The target is a GAF domain-containing protein from Cyanophyceae.

Target sequence: MQLPAALETVFADNSEPDAIFQALLPALCNELQTDRCFLYLRNPHNQKGKVAYCWRRSAEIPDVTDSEWSKEPESLAAEDPLFSAALQAKPSVYVEDVETANPEVVNLAFERKHFGHRALIHAHLCEDDLLWGILQPCIFGKPRAWSESDRAIITELEQRLTPLAITYVKTVGM

Starting antibody Fv, numbered sequentially along each of its VH and VL chains: VH: QVQLQQSDAELVKPGASVKISCKASGYTFTYHDIHWAKQKPEQGLEWIGYIKPSNGETKYNEKFKGKATLTADKSSSTAYMQLNSLTSEDSAVYFCKREGSDHWGQGTTLTVSS VL: DIQMTQSPASLSVSVGETVTITCRASENVFYKLAWYQQKQGKSPQLLVYAADSLADGVPSRFSGSGSGTQYSLKINSLQSEDFGSYYCQHRYGGTGTFGGGTRLEIK

Predicted starting complex, target first:
């Protein structure tokens, strides 16, 4: 599948992972009409990670960028079912409304405490059953039905971003 | 091993400018932000800002906007902080720090003496 | 910028006592809170990150807790090597403001 032209341009104009990640998030938010998108990157072999990139439409939306790479807390997977699903390399999760989602899929209290979003896509960047990143566009204040077009864009981005995430993370000194 | 080597101590007069360097080794310079902090004996640590070496993007604590300018040179794996219009309030130890928390430079002592 | 208010500014205690140091952020930092120990003349050393996770090699007598705008560092059964200065730092939003510090002195 071809991406929408604005997203294809991000990959055409940039070759380095950092440049692609920076340009992608605002372009994706414009394409999906979402309020925030962040990219969590991690090394599955030492469990260090961070929200490395975050774009938000306005200042009242929490900026969830981490300042530092750090080891993921051992309790995180138990408290965050979305993160647990990602760690297991399960398919990406499309959440129309955190307030009505199945509690086995979304922990509402965790989402309210840490992110504040109402609807989100939890897109898993996996290779060989190992999680290297999570791409997370989201909407505040209202639910969102994720269309087949939205899902097709995210599926293509998972394929294109995973090798870039791996390259980026593998060259990170700890 | 990751190492951040800072430039030597500086003794300067009020009104001058100084440029402190932070040379990185043991990792890929462009994939980690470099943060800078100021420490006076009685006042503890103050965060100055960061630079993203891959593209030169910076973010500053409002207190240091106009005082500090952060740059990075990818070819030499070196980050720099320039401090302008120095006063005695700028006398401090300045640290660079790679994101990752346990990788600090050794500190550079700046003394501004009238 | 997010302001970090740390207390107490100094504390004099005996070996074996339990110490609690607190940090208040001016806005929610979403558990992105670190604690450092600094010996005189040395660079800071990381103790706790993500509010309650111990850095590698840090003794289990150290623990962090808190949420929202209120965070604490606790040192159980204080030992002589624990004297020095302690700083909190938020790591929210790509920035990293420090608290004012706590000087821990052993009687």
């Amino acid at each position: 599948m071809q991406l929408p032209a604005a997203l294809e341009t991000v990959f055409a104009d940039n070759s380095e992972p950092d440049a692609i990640f920076q340009a992608l998030l605002p372009a994706l938010c414009n394409e999906l009409q979402t309020d925030r998108c962040f990219l969590y990157l991690r090394n599955p072999h030492n469990q260090k990670g961070k929200v490395a990139y975050c774009w938000r439409r306005s200042a009242e939306i929490p900026d969830v960028t981490d300042s530092e790479w750090s080891k993921e807390p051992e309790s995180l997977a138990a408290e965050d079912p979305l993160f647990s699903a990602a760690l297991q390399a399960k398919p990406s999760v499309y959440v129309e409304d955190v307030e009505t989602a199945n509690p086995e899929v979304v922990n509402l209290a965790f989402e309210r405490k840490h992110f504040g979003h109402r609807a989100l896509i939890h897109a898993h960047l996996c290779e060989d059953d190992l999680l290297w990143g999570i791409l997370q566009p989201c909407i505040f204040g209202k639910p969102r039905a994720w269309s087949e077009s939205d899902r097709a864009i995210i599926t293509e981005l998972e394929q294109r971003l995973t090798p870039l995430a791996i390259t980026y993370v593998k060259t990170v000194g700890m | 091993q990751v190492q951040l080597q800072q430039s030597d101590a500086e003794l300067v007069k009020p009104g001058a400018s100084v440029k402190i360097s932070c040379k990185a080794s043991g990792y890929t310079f462009t994939y980690h932000d470099i943060h800078w902090a100021k420490q006076k004996p009685e006042q503890g640590l103050e965060w100055i800002g960061y630079i993203k070496p891959s593209n030169g993007e910076t973010k500053y604590n409002e207190k240091f906007k106009g005082k500090a300018t952060l740059t990075a040179d990818k070819s030499s794996s070196t980050a720099y902080m320039q401090l302008n219009s120095l006063t005695s309030e700028d006398s401090a130890v300045y640290f660079c720090k790679r994101e990752g928390s346990d990788h600090w430079g050794q500190g550079t002592t700046l003394t501004v003496s009238s | 910028d997010i302001q970090m208010t740390q207390s107490p500014a100094s504390l004099s205690v005996s070996v074996g006592e339990t110490v609690t140091i607190t940090c208040r952020a001016s806005e929610n930092v979403f558990y992105k809170l670190a604690w450092y120990q600094q010996k005189q003349g040395k660079s800071p050393q990381l103790l706790v990150y993500a509010a309650d996770s111990l850095a590698d090699g840090v003794p289990s007598r150290f623990s962090g807790s808190g949420s929202g705008t209120q965070y604490s560092l606790k040192i159980n059964s204080l030992q002589s090597e624990d004297f020095g200065s302690y700083y909190c730092q938020h790591r929210y939003g790509g920035t990293g403001t420090f608290g004012g510090g706590t000087r821990l002195e052993i009687k």

All structures and binding effects described here are computed, not measured.

The first design combines VH p.Tyr31Phe, VH p.Asn55Lys and VL p.Arg91Leu, and its predicted effect on binding is unfavorable. VH Phe31 still rests against target Thr171 and Val172, while VH Lys55 finds no lasting partner. In CDR-L3, VL Leu91 keeps the backbone hydrogen bonds to target Ser67, but VL Gly94 loses its bond to target Thr65. Removing a positive charge beside target Glu68 may contribute. The starting Fv remains the parent.

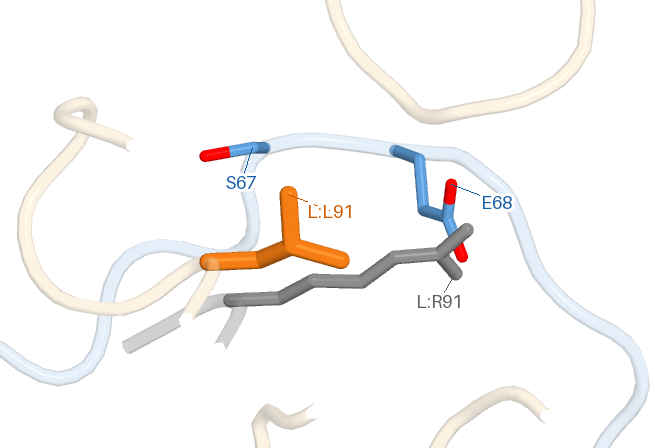
VL p.Arg91Leu is shown with the old side chain in gray, the new one in orange, and target Ser67 and Glu68 in blue. Dashes in these pictures mark polar contacts in a single prediction; only those that persist from model to model count as bonds in the text.

Predicted binding under VH p.Gly100Ser and VL p.Gly93Asp is severely impaired. In the parent, these CDR-H3 and CDR-L3 glycines form backbone hydrogen bonds to target Glu68 and Thr65, respectively. The variant cannot be placed reliably on the target, so crowding by the added side chains is only a possibility.

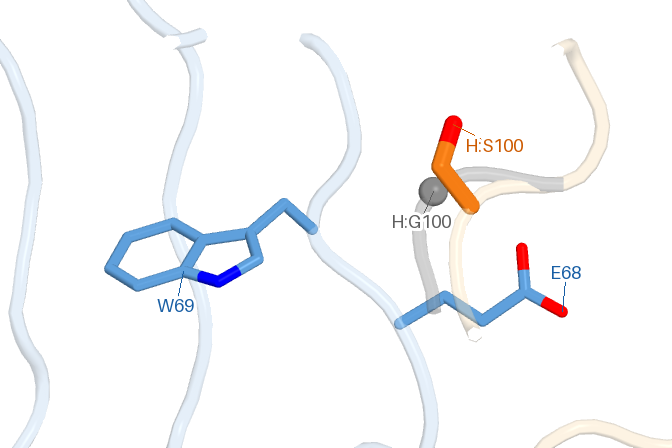
VH p.Gly100Ser is shown with target Glu68 and Trp69.

Compared with the parent, VH p.Ser54Arg, VH p.Arg98Lys and VL p.Arg91Lys are expected to produce far looser binding. The original VH residues have little target contact, whereas VL Arg91 engages target Ser67 and Glu68. No dependable complex emerges to explain the loss, but conserving charge at VH 98 and VL 91 does not protect this combination.

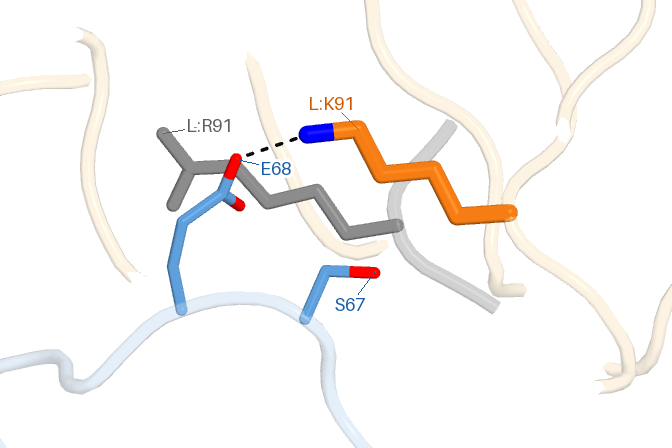
VL p.Arg91Lys is shown with target Ser67 and Glu68.

For VH p.Tyr31His, VH p.Glu57Asn and VL p.Gly96Arg, the computed call is strongly unfavorable. In the parent, VH Tyr31 lies against target Thr171 and Val172, VH Glu57 grazes target Gln22, and VL Gly96 has no persistent partner. The new binding geometry is uncertain, leaving the cause unresolved.

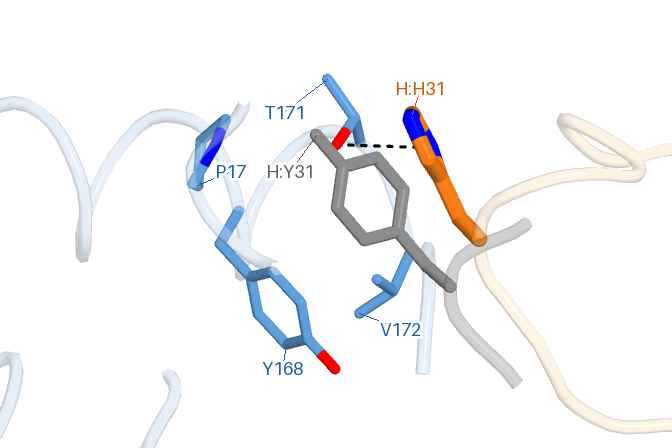
VH p.Tyr31His is shown with target Pro17, Tyr168, Thr171 and Val172.

Modelled binding under VH p.Ser101Gln, VL p.Gly94His and VL p.Gly96Asn is greatly impaired. VL His94 gives up the glycine's backbone bond to target Thr65 and only brushes target Asp63, while the other new residues make marginal contact. Hydrogen bonds to target Trp69 and Lys113 and packing against target His114 also disappear, suggesting that larger residues in CDR-L3 may shift the wider interface.

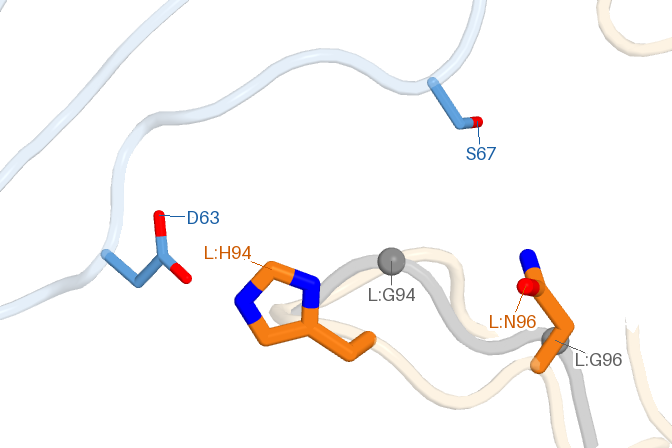
VL p.Gly94His and VL p.Gly96Asn are shown with target Asp63 and Ser67, with the old binder superposed on the new pose.

VH p.Phe29Leu, VH p.Lys52Arg and VL p.Gly96Thr produce tighter predicted binding than the parent. VH 29 stays out of contact, and VL Thr96 now lightly meets target Ser67. In CDR-H2, VH Arg52 exchanges glancing contacts with target Asp18 and Gln22 for a position near target Lys50, a potentially repulsive pairing. These contacts do not explain the gain. This design becomes the parent.

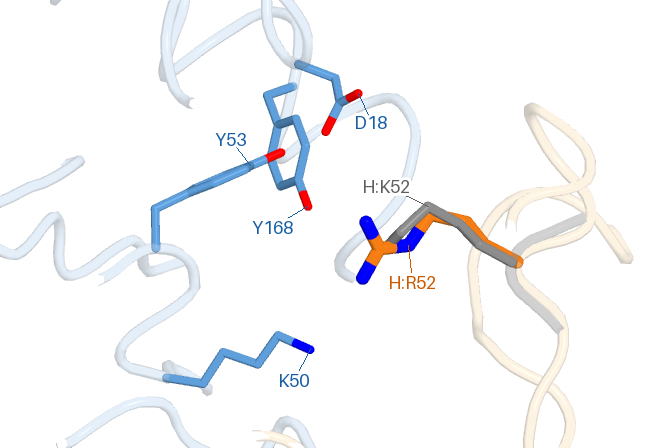
VH p.Lys52Arg is shown with target Asp18, Lys50, Tyr53 and Tyr168, with the old binder superposed on the new pose.

The prediction for VH p.Asn55His, VL p.Arg91Tyr and VL p.Gly93Glu is strongly unfavorable. In this parent, VL Arg91 forms a salt bridge with target Glu68, VL Gly93 bonds to target Thr65, and VH Asn55 is peripheral. The variant has no reliable pose, but a more negative CDR-L3 plausibly suits this acidic target loop poorly.

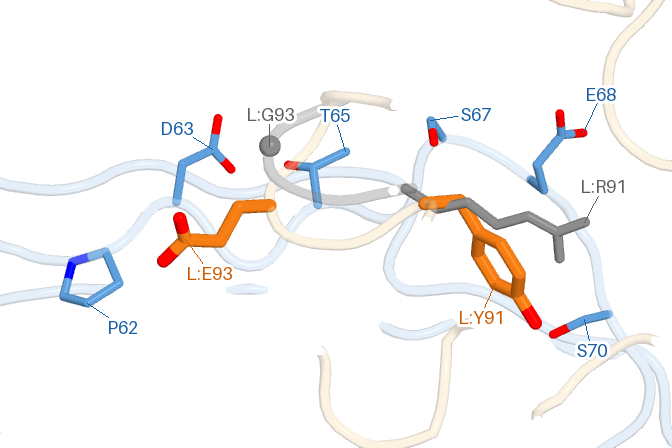
VL p.Arg91Tyr and VL p.Gly93Glu are shown with target Asp63, Thr65, Ser67 and Glu68.

Under VH p.Tyr31Gly, VH p.His32Phe and VH p.Ser101Glu, computed binding is improved. In CDR-H1, VH Gly31 surrenders most of the packing against target Thr171 and Val172. However, VH Phe32 reaches target Trp69, Val172 and Met174, where the histidine meets only the last. VH Glu101 newly skirts target Trp69 through Lys71. Better coverage of the hydrophobic patch may account for the gain, although no change is isolated. All three are carried forward.

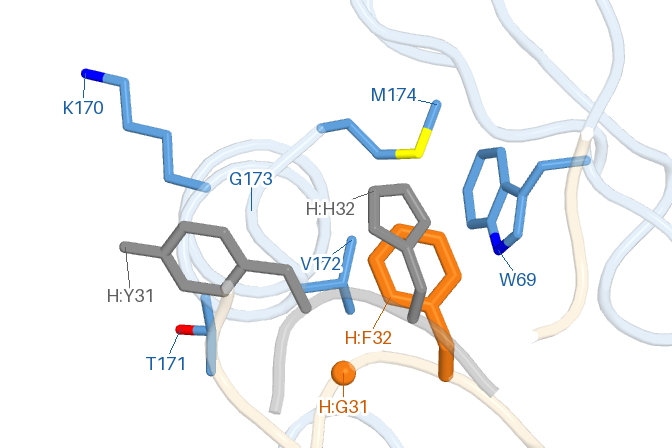
VH p.His32Phe and VH p.Tyr31Gly are shown with target Trp69, Thr171, Val172 and Met174.

Relative to the new parent, VH p.Glu101Gln, VL p.Tyr31Arg and VL p.Tyr49Asp give much looser predicted binding. The parent's VL Tyr31, in CDR-L1, lies against target Lys113 and His114. Framework VL Tyr49 covers target Ser70 and Lys71 and hydrogen-bonds to the latter's backbone. Losing these rings is a plausible cause, though no trustworthy pose is available to confirm it.

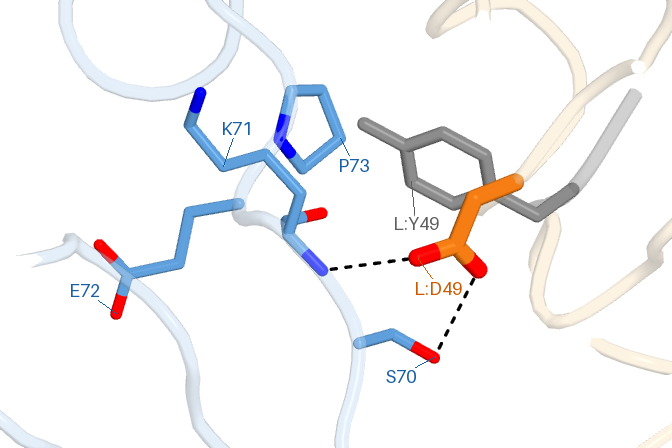
VL p.Tyr49Asp is shown with target Ser70 through Pro73.

VH p.Gly31His with VH p.Gly100Asn receives an unfavorable computed call. VH His31 restores packing against target Thr171 and Val172 and extends it to target Gly173, while VH Asn100 retains the backbone bond to target Glu68. The contacts offer no clear reason for the decline.

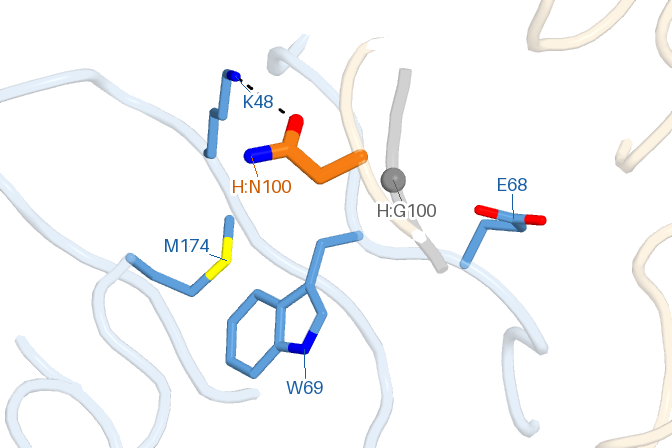
VH p.Gly100Asn is shown with target Lys48, Glu68, Trp69 and Met174.

Binding under VH p.Phe32Val and VH p.Asp33Gly is predicted to improve. The smaller valine releases target Trp69 but keeps target Val172 and Met174. VH 33 has no stable target contact before or after, yet nearby VH His35 gains a hydrogen bond to target Glu68. Reduced bulk or negative charge may let that glutamate settle more favorably. Both changes enter the parent.

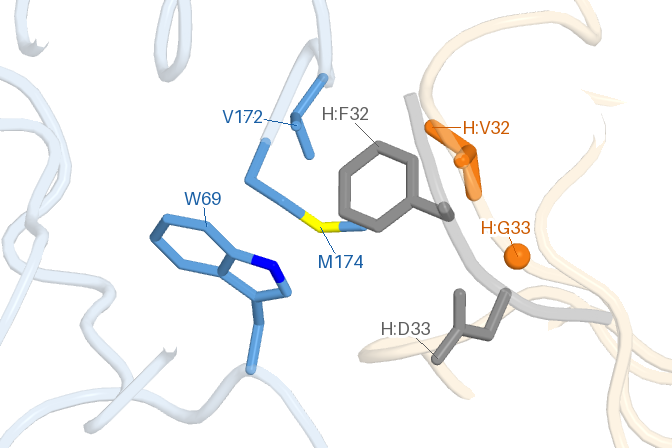
VH p.Phe32Val and VH p.Asp33Gly are shown with target Trp69, Val172 and Met174.

Against this parent, VL p.Tyr49Ala and VL p.Thr96Asn produce far looser modelled binding. Alanine loses the tyrosine's hydrogen bond and its packing against target Ser70, Lys71 and Pro73. Target Ser67 gains bonds to VL Asn96 and VH His35 but loses bonds to the backbones of VL Arg91 and VL Thr95. The new polar contacts apparently cannot compensate.

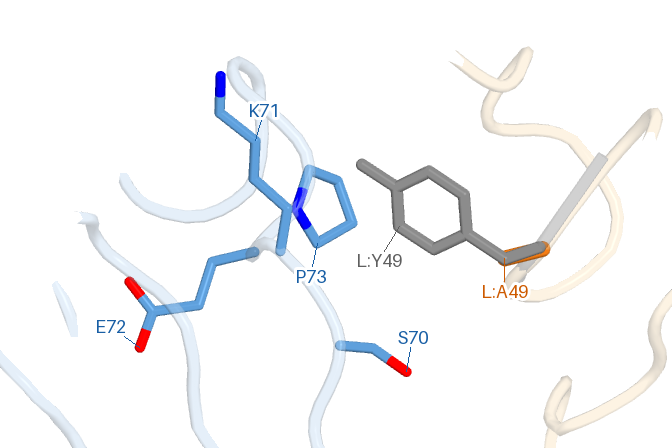
VL p.Tyr49Ala is shown with target Ser70 through Pro73.

The computed verdict on VH p.Arg52Leu, VL p.Tyr49Thr and VL p.Ser53Ile is strongly unfavorable. VH Leu52 removes the like charge near target Lys50, and VL Ile53 in CDR-L2 adds packing against target Lys71 and Pro73. VL Thr49, however, scarcely reaches target Ser70, and VL Thr95 loses its bond to target Ser67. The missing tyrosine is again a likely cause.

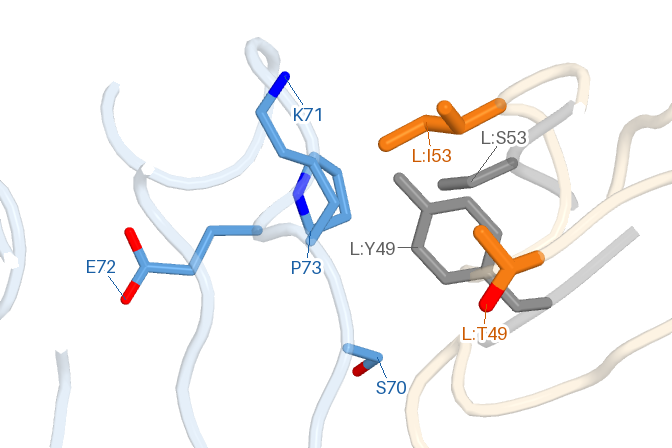
VL p.Tyr49Thr and VL p.Ser53Ile are shown with target Ser70 through Pro73.

Predicted binding under VH p.Arg52Lys, VH p.Gly100Asn and VL p.Ser53Asn is roughly preserved. VH Lys52 forms a salt bridge with target Asp18 and hydrogen bonds with target Tyr53 and Tyr168. VH Asn100 switches its backbone bond from target Glu68 to Lys48 and meets target Trp69 and Met174. VL Asn53 settles against target Pro73, while VH Val32 loses target Met174. Gains and losses may cancel, and the parent is retained.

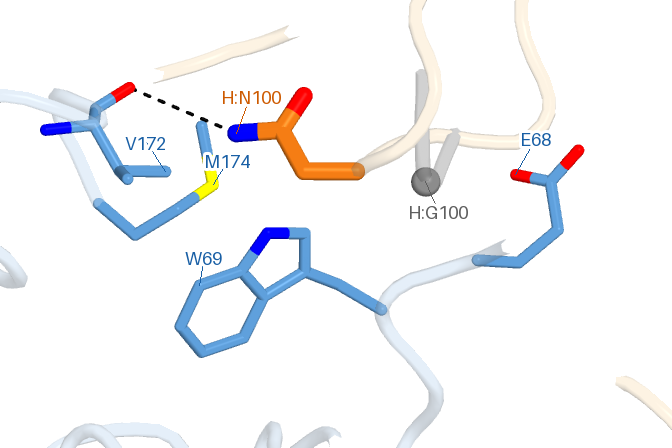
VH p.Gly100Asn is shown with target Glu68, Trp69, Val172 and Met174.

VH p.Asn55Ile and VH p.Glu99Leu are expected to produce much looser binding than the parent. VH Ile55 loses the hydrogen bond to target Asp18. In CDR-H3, VH Leu99 forfeits both the salt bridge with target Lys50 and packing against target Trp69. Hydrocarbon side chains cannot satisfy these charged partners, which probably contributes to the loss. Neither change is kept.

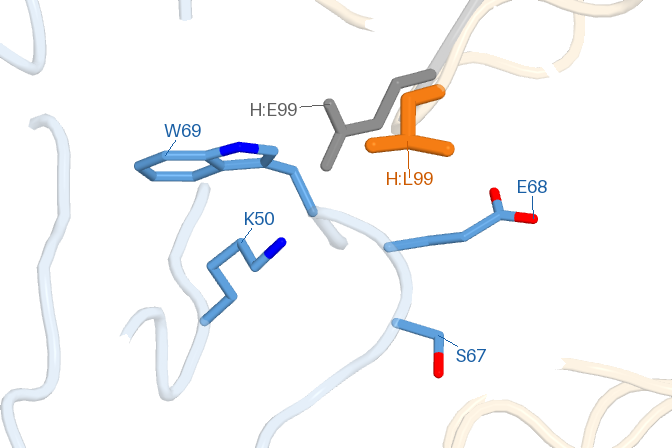
VH p.Glu99Leu is shown with target Lys50, Ser67, Glu68 and Trp69.

The best design carries VH p.Phe29Leu, p.Tyr31Gly, p.His32Val, p.Asp33Gly, p.Lys52Arg and p.Ser101Glu, together with VL p.Gly96Thr. Its predicted binding is far better than that of the starting Fv, and its interface is modelled with confidence.

Final sequence: VH: QVQLQQSDAELVKPGASVKISCKASGYTLTGVGIHWAKQKPEQGLEWIGYIRPSNGETKYNEKFKGKATLTADKSSSTAYMQLNSLTSEDSAVYFCKREGEDHWGQGTTLTVSS VL: DIQMTQSPASLSVSVGETVTITCRASENVFYKLAWYQQKQGKSPQLLVYAADSLADGVPSRFSGSGSGTQYSLKINSLQSEDFGSYYCQHRYGGTTTFGGGTRLEIK

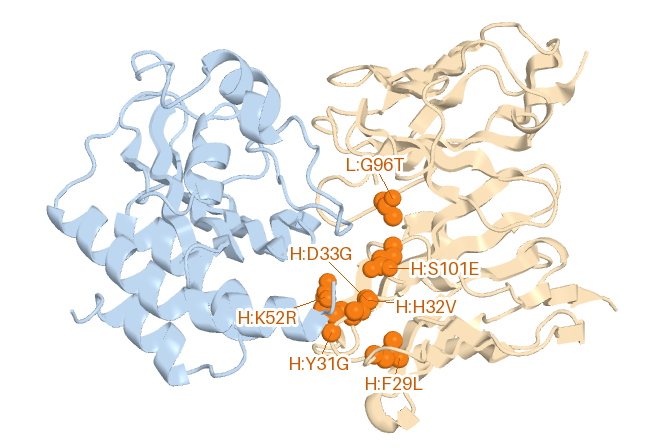
The final complex is shown with the target in pale blue, the binder in pale orange, and side chains that differ from the start as orange spheres.

The predictions favor a binder that follows the target loop from Pro62 to Pro73, although every design combines changes, so individual preferences remain inferences. On VL, they favor Arg91 and glycines at 93 and 94 within a CDR-L3 that binds largely through its backbone, Lys32 against target Asp66, and tyrosines at 31 and especially 49 for packing.

On VH, they favor complementary charges, with Lys97, Glu99 and Glu101 pairing with target Glu68, Lys50 and Lys48, respectively. VH His35 and VH Asn55 add hydrogen bonds to target Glu68 and Asp18. A hydrophobic residue at VH 32, flanked by glycines, suits target Val172 and Met174.

The predictions argue against replacing VL Tyr49 or VL Arg91, placing acidic residues at VL 93 or bulk at VL 94, and making VH 55 and 99 hydrophobic together. Glycine remains the safer choice at VH 100, although asparagine is tolerated in one combination.